Biochemist: The target is a bacterial DUF3303 domain-containing protein, and the binder is a nanobody of 121 residues.

Target sequence: MLFLAIFSYSPEDRDDVIQRGMGTGTKHQGVEVKGEWFDISGHRVFRLFEADDEVHLAASVYAWTDLGIAEIIPVMETEKALKFLKRVGTK

Starting nanobody: QVQLQESGGGLVQAGGSLRLSCAASGRTVSELNMGWFRQAPGKEREFVAAIVGSAGYTNYADSVKGRFTISRDNAKNTVYLQMNSLKPEDTAVYYCAAGDARHIFGGYEYWGQGTQVTVSS

Folding the sequences together gives this model.
């Protein structure tokens, strides 16, 4: 399943967020990062990723919940969404 | 695919210096998030220092700031950790690690075998 993570943190925590990111050890299993972006304003990180299940998802996110707020948004590609909407509309 | 080989560990007296090397193959170190970690007996592996991407952005654990310096030589595809003013608490196995410089929050995919650093009082 595809997710967009938006991780927001206070200005005073920015250096700690970067340090923990660079100090994250072994790559999380069951998570595949598709892209990662810093917000131009410097107070958010955006990640597009796939997770195999809720346990792998939780394991990848929980370590960050003491430094900021993570929004985890299930998403789908537009073409898939429109195909789904067409199918349910014909019911 | 990235292979990493650490060298330069050994026994040193407190207050002394060592330089660790991490030779990389498979990818250019300027494309990578290159890090040093260490693990003392009975403790969890902890972050020491990292150098990221073509810009060479660096970060250090608080416990080593001002004493340790991470650097790299792109021509030799090698990353260094210069360790000065060593303390007995720096005794650990030191690991070189590599990850994608575009995804610094995703962890390190590739790890070396480790090199022992022992600091005697």
């Amino acid at each position: 399943m595809l997710f967009l993570a938006i991780f927001s943190y206070s200005p005073e925590d920015r250096d700690d967020v970067i340090q923990r990111g660079m100090g994250t050890g072994t790559k999380h299993q069951g998570v595949e990062v598709k892209g990662e972006w810093f917000d131009i304003s410097g107070h958010r990180v955006f990640r597009l990723f796939e997770a195999d299940d809720e346990v792998h998802l939780a394991a990848s996110v929980y370590a960050w919940t003491d430094l900021g707020i993570a929004e985890i948004i299930p998403v789908m590609e537009t073409e898939k969404a429109l195909k789904f909407l067409k199918r349910v509309g014909t019911k | 695919q990235v292979q990493l080989q650490e060298s330069g560990g050994g026994l040193v007296q407190a207050g002394g210096s060592l330089r660790l090397s991490c030779a990389a193959s498979g990818r250019t170190v300027s494309e990578l998030n290159m890090g040093w970690f260490r693990q003392a007996p009975g403790k969890e592996r902890e972050f020491v220092a990292a150098i990221v991407g073509s810009a060479g952005y660096t970060n250090y654990a608080d416990s080593v700031k001002g004493r340790f310096t991470i650097s790299r030589d792109n021509a030799k595809n090698t990353v260094y950790l210069q360790m000065n003013s060593l303390k007995p608490e720096d005794t650990a196995v030191y690991y070189c690690a590599a990850g994608d410089a575009r995804h610094i929050f995703g962890g390190y995919e590739y790890w070396g075998q480790g090199t022992q650093v022992t600091v005697s009082s």

How does the starting design sit on the target?

Structural biologist: Everything said here about binding, structures and outcomes alike, is computed rather than measured. Numbering is sequential along each chain, with no antibody scheme.

The nanobody's Phe47, Ala50, Val52, Tyr57, Asn59 and Tyr108 gather around target Met22. Its framework residues Phe37, Arg45 and Trp111 cover the adjoining target stretch from Gly23 to Thr26, while its Asn59 and Tyr60 hydrogen-bond to target Gln19. In CDR3, His103, Ile104 and Phe105 lie along the target strand carrying Glu36, and Glu109 forms a salt bridge with target Lys27.

This design is our reference until a variant ranks higher and replaces it. Every mutation is made in the nanobody, on the current reference.

Biochemist: What does Ala50Tyr do in CDR2?

Structural biologist: The variant ranks lower. Alanine's methyl group rests against target Met22, and with tyrosine the nanobody cannot be placed reliably. A large ring probably has no room in such a crowded spot.

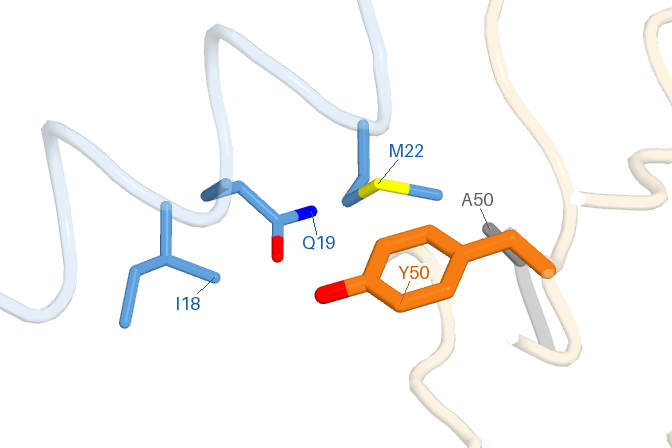
Ala50Tyr, with the old side chain in gray, the new one in orange, and target Ile18, Gln19 and Met22 in blue. The close-ups each come from a single predicted structure, whose polar contacts are dashed; a bond that most other predictions lack is treated as absent in the text.

Biochemist: And His103Phe, in CDR3?

Structural biologist: It ranks about level, so the reference stays. Histidine lies against target Val33, Gly35 and Glu36, and phenylalanine adds Lys34 to these. Elsewhere, nanobody Asn59 loses its hydrogen bond to target Gln19, which may offset the gain.

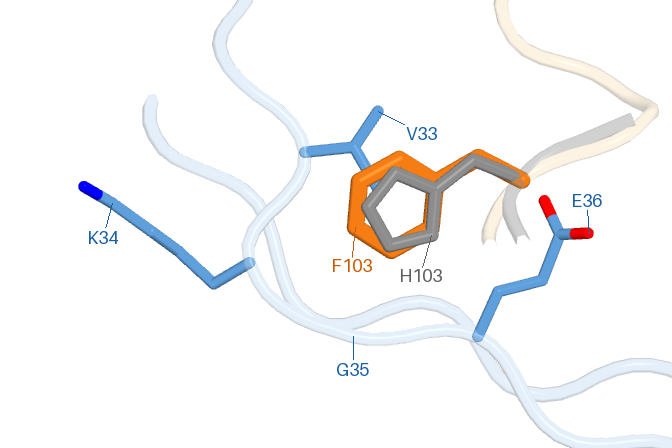
His103Phe beside target Val33, Lys34, Gly35 and Glu36.

Biochemist: What about His103Phe+Gly106Ser?

Structural biologist: That pair ranks higher and becomes the reference. Phenylalanine again reaches target Lys34. Gly106, also in CDR3, only grazes target Lys27, His28, Glu36 and Arg47, whereas serine makes a hydrogen bond to that arginine. Since His103Phe alone is neutral, the serine is the likely source of the gain, at least alongside phenylalanine.

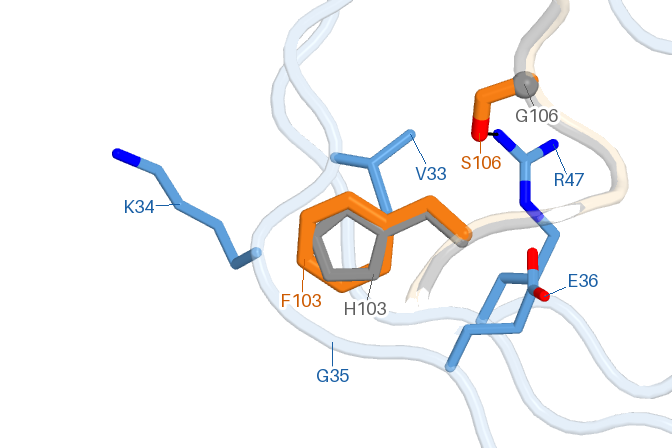
His103Phe+Gly106Ser with target Val33 through Glu36 and Arg47.

Biochemist: Further along CDR3, how does Tyr108Leu fare?

Structural biologist: Lower than the reference. Tyrosine lies against target Met22, Thr24 and Gly25, hydrogen-bonds to the Met22 backbone, and pairs its own backbone with that of Gly25. Leucine retains only the packing against Met22, and nanobody Phe103 loses touch with target Glu36. Hydrophobicity alone seems insufficient here.

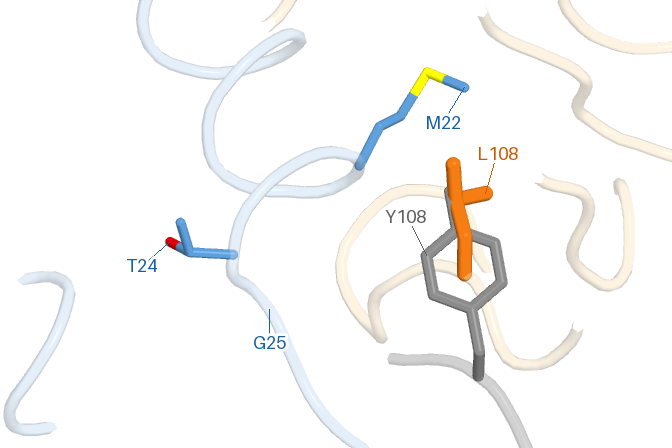
Tyr108Leu next to target Met22, Thr24 and Gly25.

Biochemist: What happens with Ile104Ser+Gly107Arg?

Structural biologist: It ranks far lower. In the reference, Ile104 makes a backbone hydrogen bond to target Glu36 and touches Phe38, while Gly107 skims the target loop at Thr24, Gly25 and Lys27. The variant has no dependable predicted arrangement. Lost hydrophobic contact or crowding by arginine could be responsible, and the pair cannot separate them.

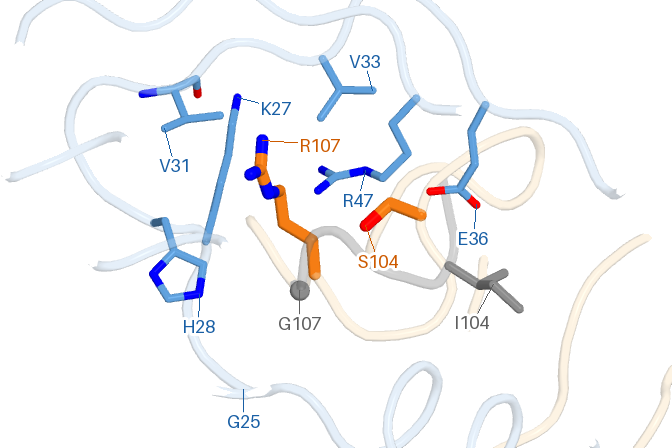
Ile104Ser+Gly107Arg laid onto the earlier design's pose, with target residues including Gly25, Lys27, His28 and Glu36.

Biochemist: And Ile104Arg+Phe105Trp?

Structural biologist: This also ranks far lower, with no trustworthy model of the complex. Phe105 normally sits among target Val17, Gly21, Glu36, Phe38, Val45 and Trp64, a largely hydrophobic pocket. Tryptophan may be too big for it, or arginine may be a poor substitute for isoleucine beside target Phe38.

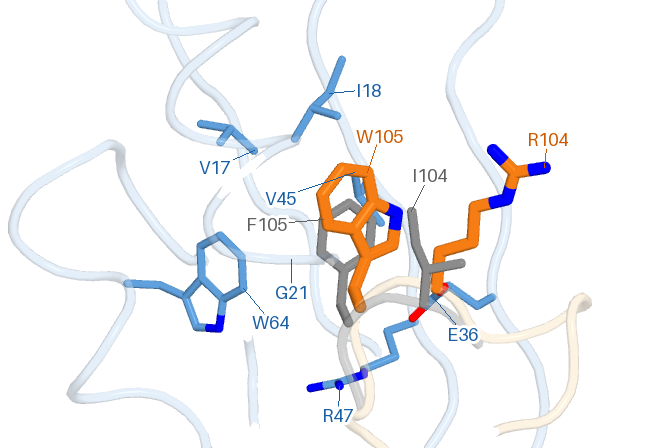
Ile104Arg+Phe105Trp among target residues including Val17, Gly21, Glu36, Val45 and Trp64.

Biochemist: Where does Gly107Asp+Tyr108Phe come out?

Structural biologist: Far lower, and the prediction settles on no clear placement. Aspartate introduces a charged side chain where glycine brushes the target loop. Phenylalanine keeps the ring at 108 but lacks the hydroxyl that bonds to the backbone of target Met22. Either change could account for the drop.

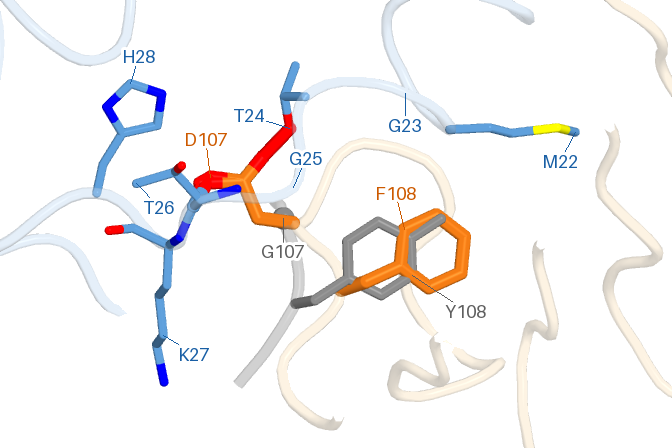
Gly107Asp+Tyr108Phe along target Met22 through His28.

Biochemist: How about Gly107Asn+Glu109Gln?

Structural biologist: The variant ranks far lower, and its position on the target is uncertain. Glutamine lacks the charge behind Glu109's salt bridge to target Lys27, and asparagine adds bulk beside the same loop. Replacing Gly107 is a recurring suspect, though so far always in company with another mutation.

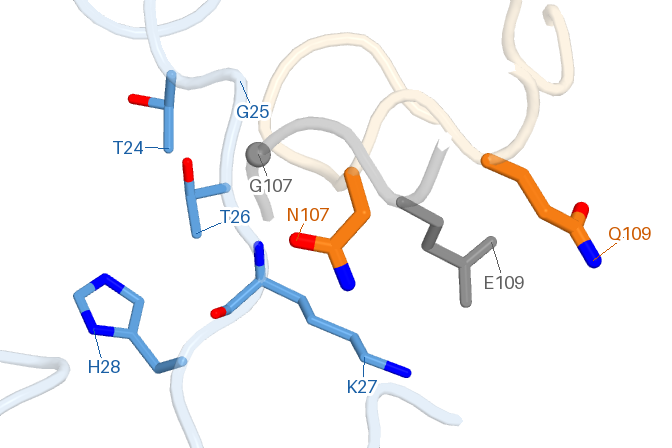
Gly107Asn+Glu109Gln near target Thr24 through His28.

Biochemist: What does Tyr108Thr give?

Structural biologist: A lower rank. Threonine scarcely reaches target Met22 and makes none of tyrosine's hydrogen bonds. Nanobody Phe47 gains contact with target Gln19, but nanobody Phe37, Phe103 and Ile104 lose target Gly25, Glu36 and Phe38, respectively. Taken with the leucine result, this suggests that tyrosine helps seat the wider interface.

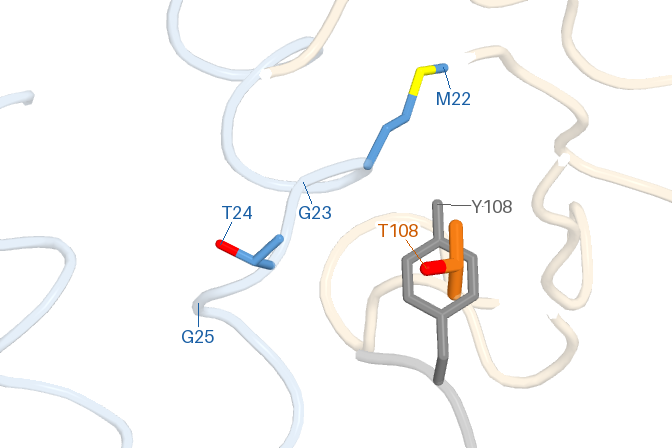
Tyr108Thr beside target Met22 through Gly25.

Biochemist: Over in CDR1, what about Asn33Leu?

Structural biologist: It ranks higher and is carried forward in the new reference. Asparagine has no consistent contact with the target, while leucine joins the residues around target Met22. A nonpolar side chain suits methionine, which plausibly outweighs the loss of contact between nanobody Ile104 and target Phe38.

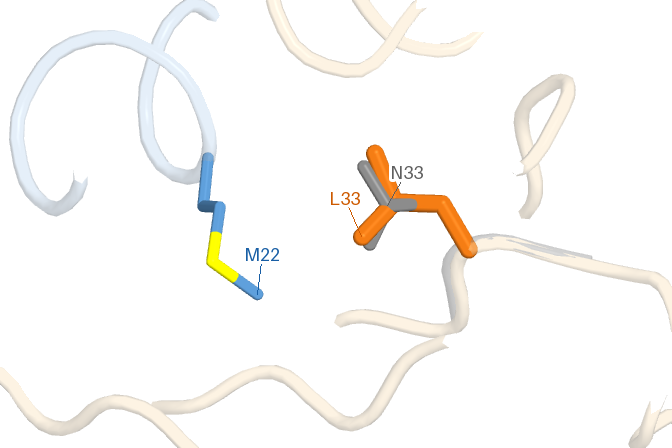
Asn33Leu with target Met22.

Biochemist: How does Phe103Trp compare?

Structural biologist: Tryptophan ranks lower. It keeps target Val33, Gly35 and Glu36 but loses Lys34. That loss is an incomplete explanation, because histidine also misses Lys34 and ranks level with phenylalanine. The larger double ring may simply fit this strand less well.

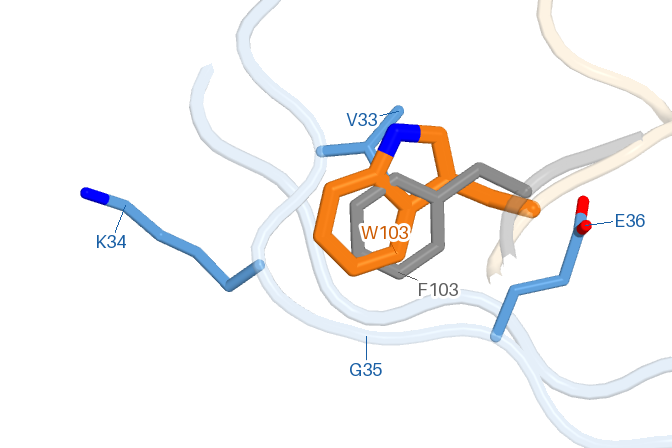
Phe103Trp against target Val33 through Glu36.

Biochemist: And Gly107Ser by itself?

Structural biologist: It ranks far lower. Glycine skims target Thr24 through Lys27, and serine makes firmer contact with Lys27. However, nanobody Tyr108 loses its backbone hydrogen bond to target Gly25, and nanobody Leu33 and Phe103 lose target Met22 and Glu36, respectively. Here the cost belongs to position 107 alone. Glycine probably allows a close approach or backbone shape that other residues disturb, which fits the arginine, aspartate and asparagine variants too.

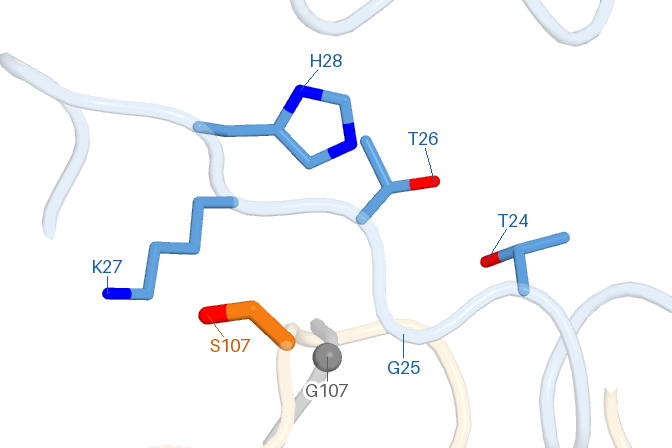
Gly107Ser alongside target Thr24 through His28.

Biochemist: What is the effect of Leu33Tyr?

Structural biologist: The design ranks lower. Leucine's contact with target Met22 disappears, tyrosine finds no lasting partner, and nanobody Phe103 loses target Glu36. A compact aliphatic group appears to fit beside the methionine better than a long, rigid aromatic one.

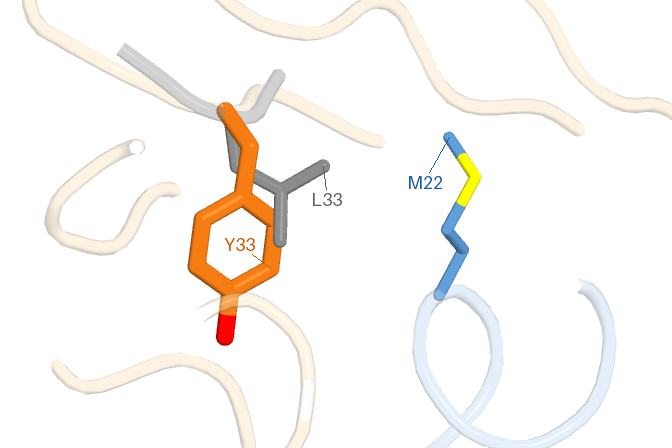
Leu33Tyr near target Met22.

Biochemist: How does Tyr57Lys+Ile104Asn do?

Structural biologist: It ranks far lower, leaving no reliable complex to inspect. In the reference, Tyr57 in CDR2 covers target Ile18 and Met22, a nonpolar surface that should suit lysine poorly. Ile104 has a backbone hydrogen bond to target Glu36, which asparagine could keep in principle, though it might alter the loop's shape. Neither mutation can be singled out.

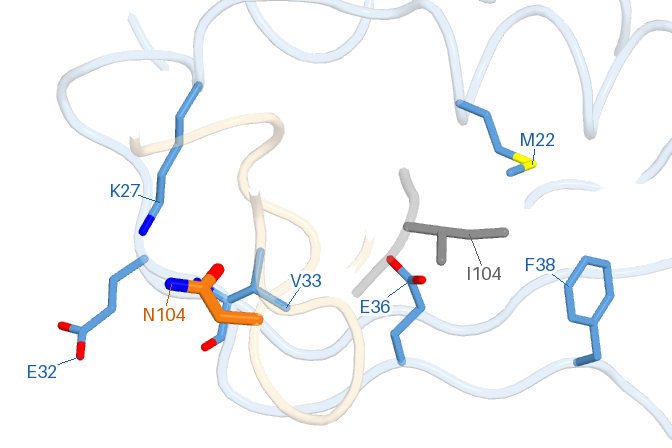
Ile104Asn laid onto the earlier design's pose, with target residues including Met22, Val33, Glu36 and Phe38.

Biochemist: What about Phe103Ile?

Structural biologist: Isoleucine ranks lower. It holds target Val33, Gly35 and Glu36 but gives up Lys34, and nanobody Phe105 loses target Val17. Across the residues seen at 103, a single flat ring seems the best match for the strand.

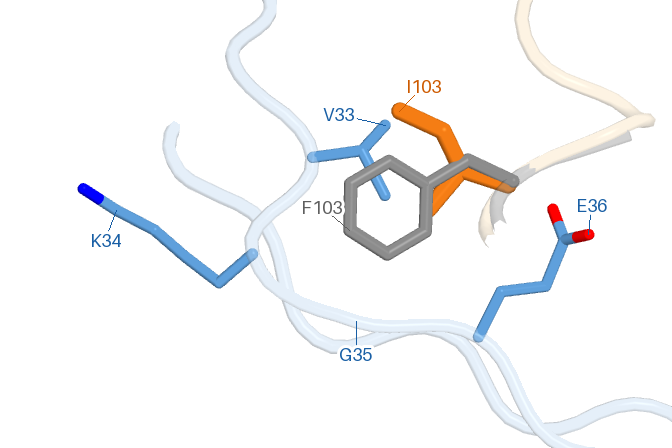
Phe103Ile next to target Val33 through Glu36.

Biochemist: And Leu33Thr+Tyr57Gln?

Structural biologist: Together they rank lower. Leu33 touches target Met22, and Tyr57 touches both Ile18 and Met22, but neither replacement keeps a stable contact. Smaller, more polar residues probably leave this helix less well covered, although each mutation's share is unknown.

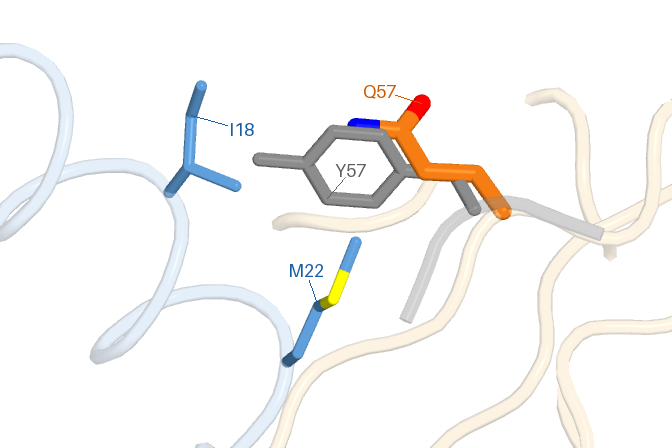
Tyr57Gln with target Ile18 and Met22.

Biochemist: What does Gly53Val do in CDR2?

Structural biologist: This variant ranks higher and takes over as the reference. Neither glycine nor valine contacts the target consistently, so direct contacts don't explain it. Elsewhere, nanobody Phe105 gains contact with target Arg47. Valine might steady CDR2 by restricting its backbone, but that is conjecture.

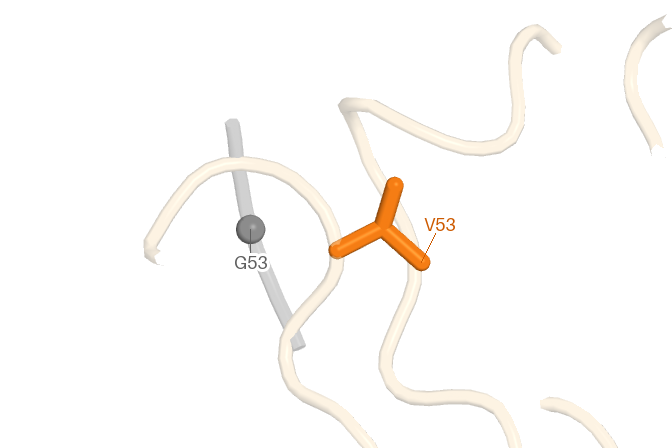
Gly53Val, with no target residue close enough to be drawn.

Biochemist: How about Arg102Asn, in CDR3?

Structural biologist: The rank is essentially unchanged, and the reference keeps arginine. Both residues only brush target Glu36, so this side chain seems to contribute little. Nanobody Ile104 picks up contacts with target Met22 and Phe38, without evident benefit.

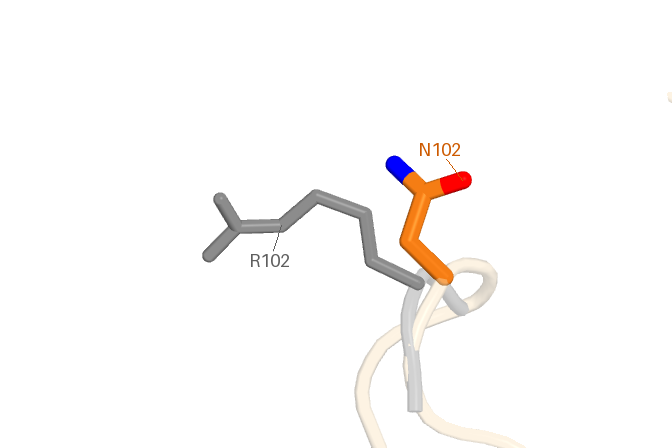
Arg102Asn, with no target residue near enough to show.

Biochemist: And Phe105His?

Structural biologist: It ranks lower. Histidine stays in the pocket, touching target Val17, Gly21, Glu36, Val45 and Trp64, but it loses phenylalanine's contacts with target Phe38 and Arg47. Nanobody Ile104 does regain target Phe38. A smaller, more polar ring presumably fills this hydrophobic space less well.

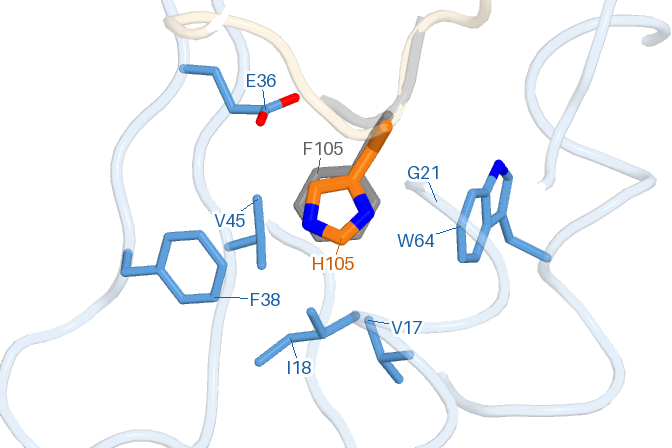
Phe105His among target Val17, Ile18, Gly21, Glu36, Phe38, Val45 and Trp64.

Biochemist: Which design is best overall?

Structural biologist: The one carrying Asn33Leu+Gly53Val+His103Phe+Gly106Ser. It ranks far higher than the start and its interface is predicted with confidence, although whether it really binds is unknown.

Final nanobody: QVQLQESGGGLVQAGGSLRLSCAASGRTVSELLMGWFRQAPGKEREFVAAIVVSAGYTNYADSVKGRFTISRDNAKNTVYLQMNSLKPEDTAVYYCAAGDARFIFSGYEYWGQGTQVTVSS

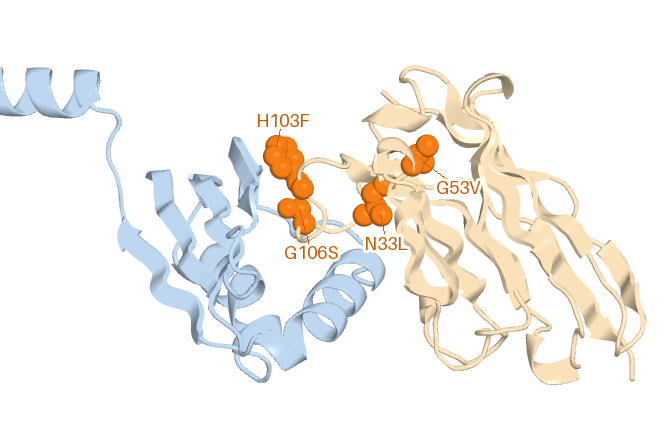
The whole final complex, with the target in pale blue, the nanobody in pale orange, and side chains that differ from the start as orange spheres.

Biochemist: So what does this target want from a binder?

Structural biologist: The predictions favor a snug, mostly nonpolar surround for target Met22, with leucine at nanobody position 33, a small alanine at 50, and the rings of Phe47 and Tyr57. Tyrosine is favored at 108, where it combines packing with hydrogen bonds to the target backbone.

Along the target's strands, they favor a single ring at nanobody position 103, phenylalanine at 105 for the hydrophobic pocket, and serine at 106 to bond with target Arg47. Beside the target loop, which the framework also covers, they strongly favor glycine at 107. Valine at 53 helps, apparently indirectly. The nanobody's Tyr57, Ile104 and Glu109 are sensible to keep for their packing, backbone hydrogen bond and salt bridge, respectively, though none is mutated alone.

The changes they disfavor are any of the tested side chains at 107, oversized rings at 33, 50 or 103, nonaromatic residues at 103 or 108, and a more polar ring at 105.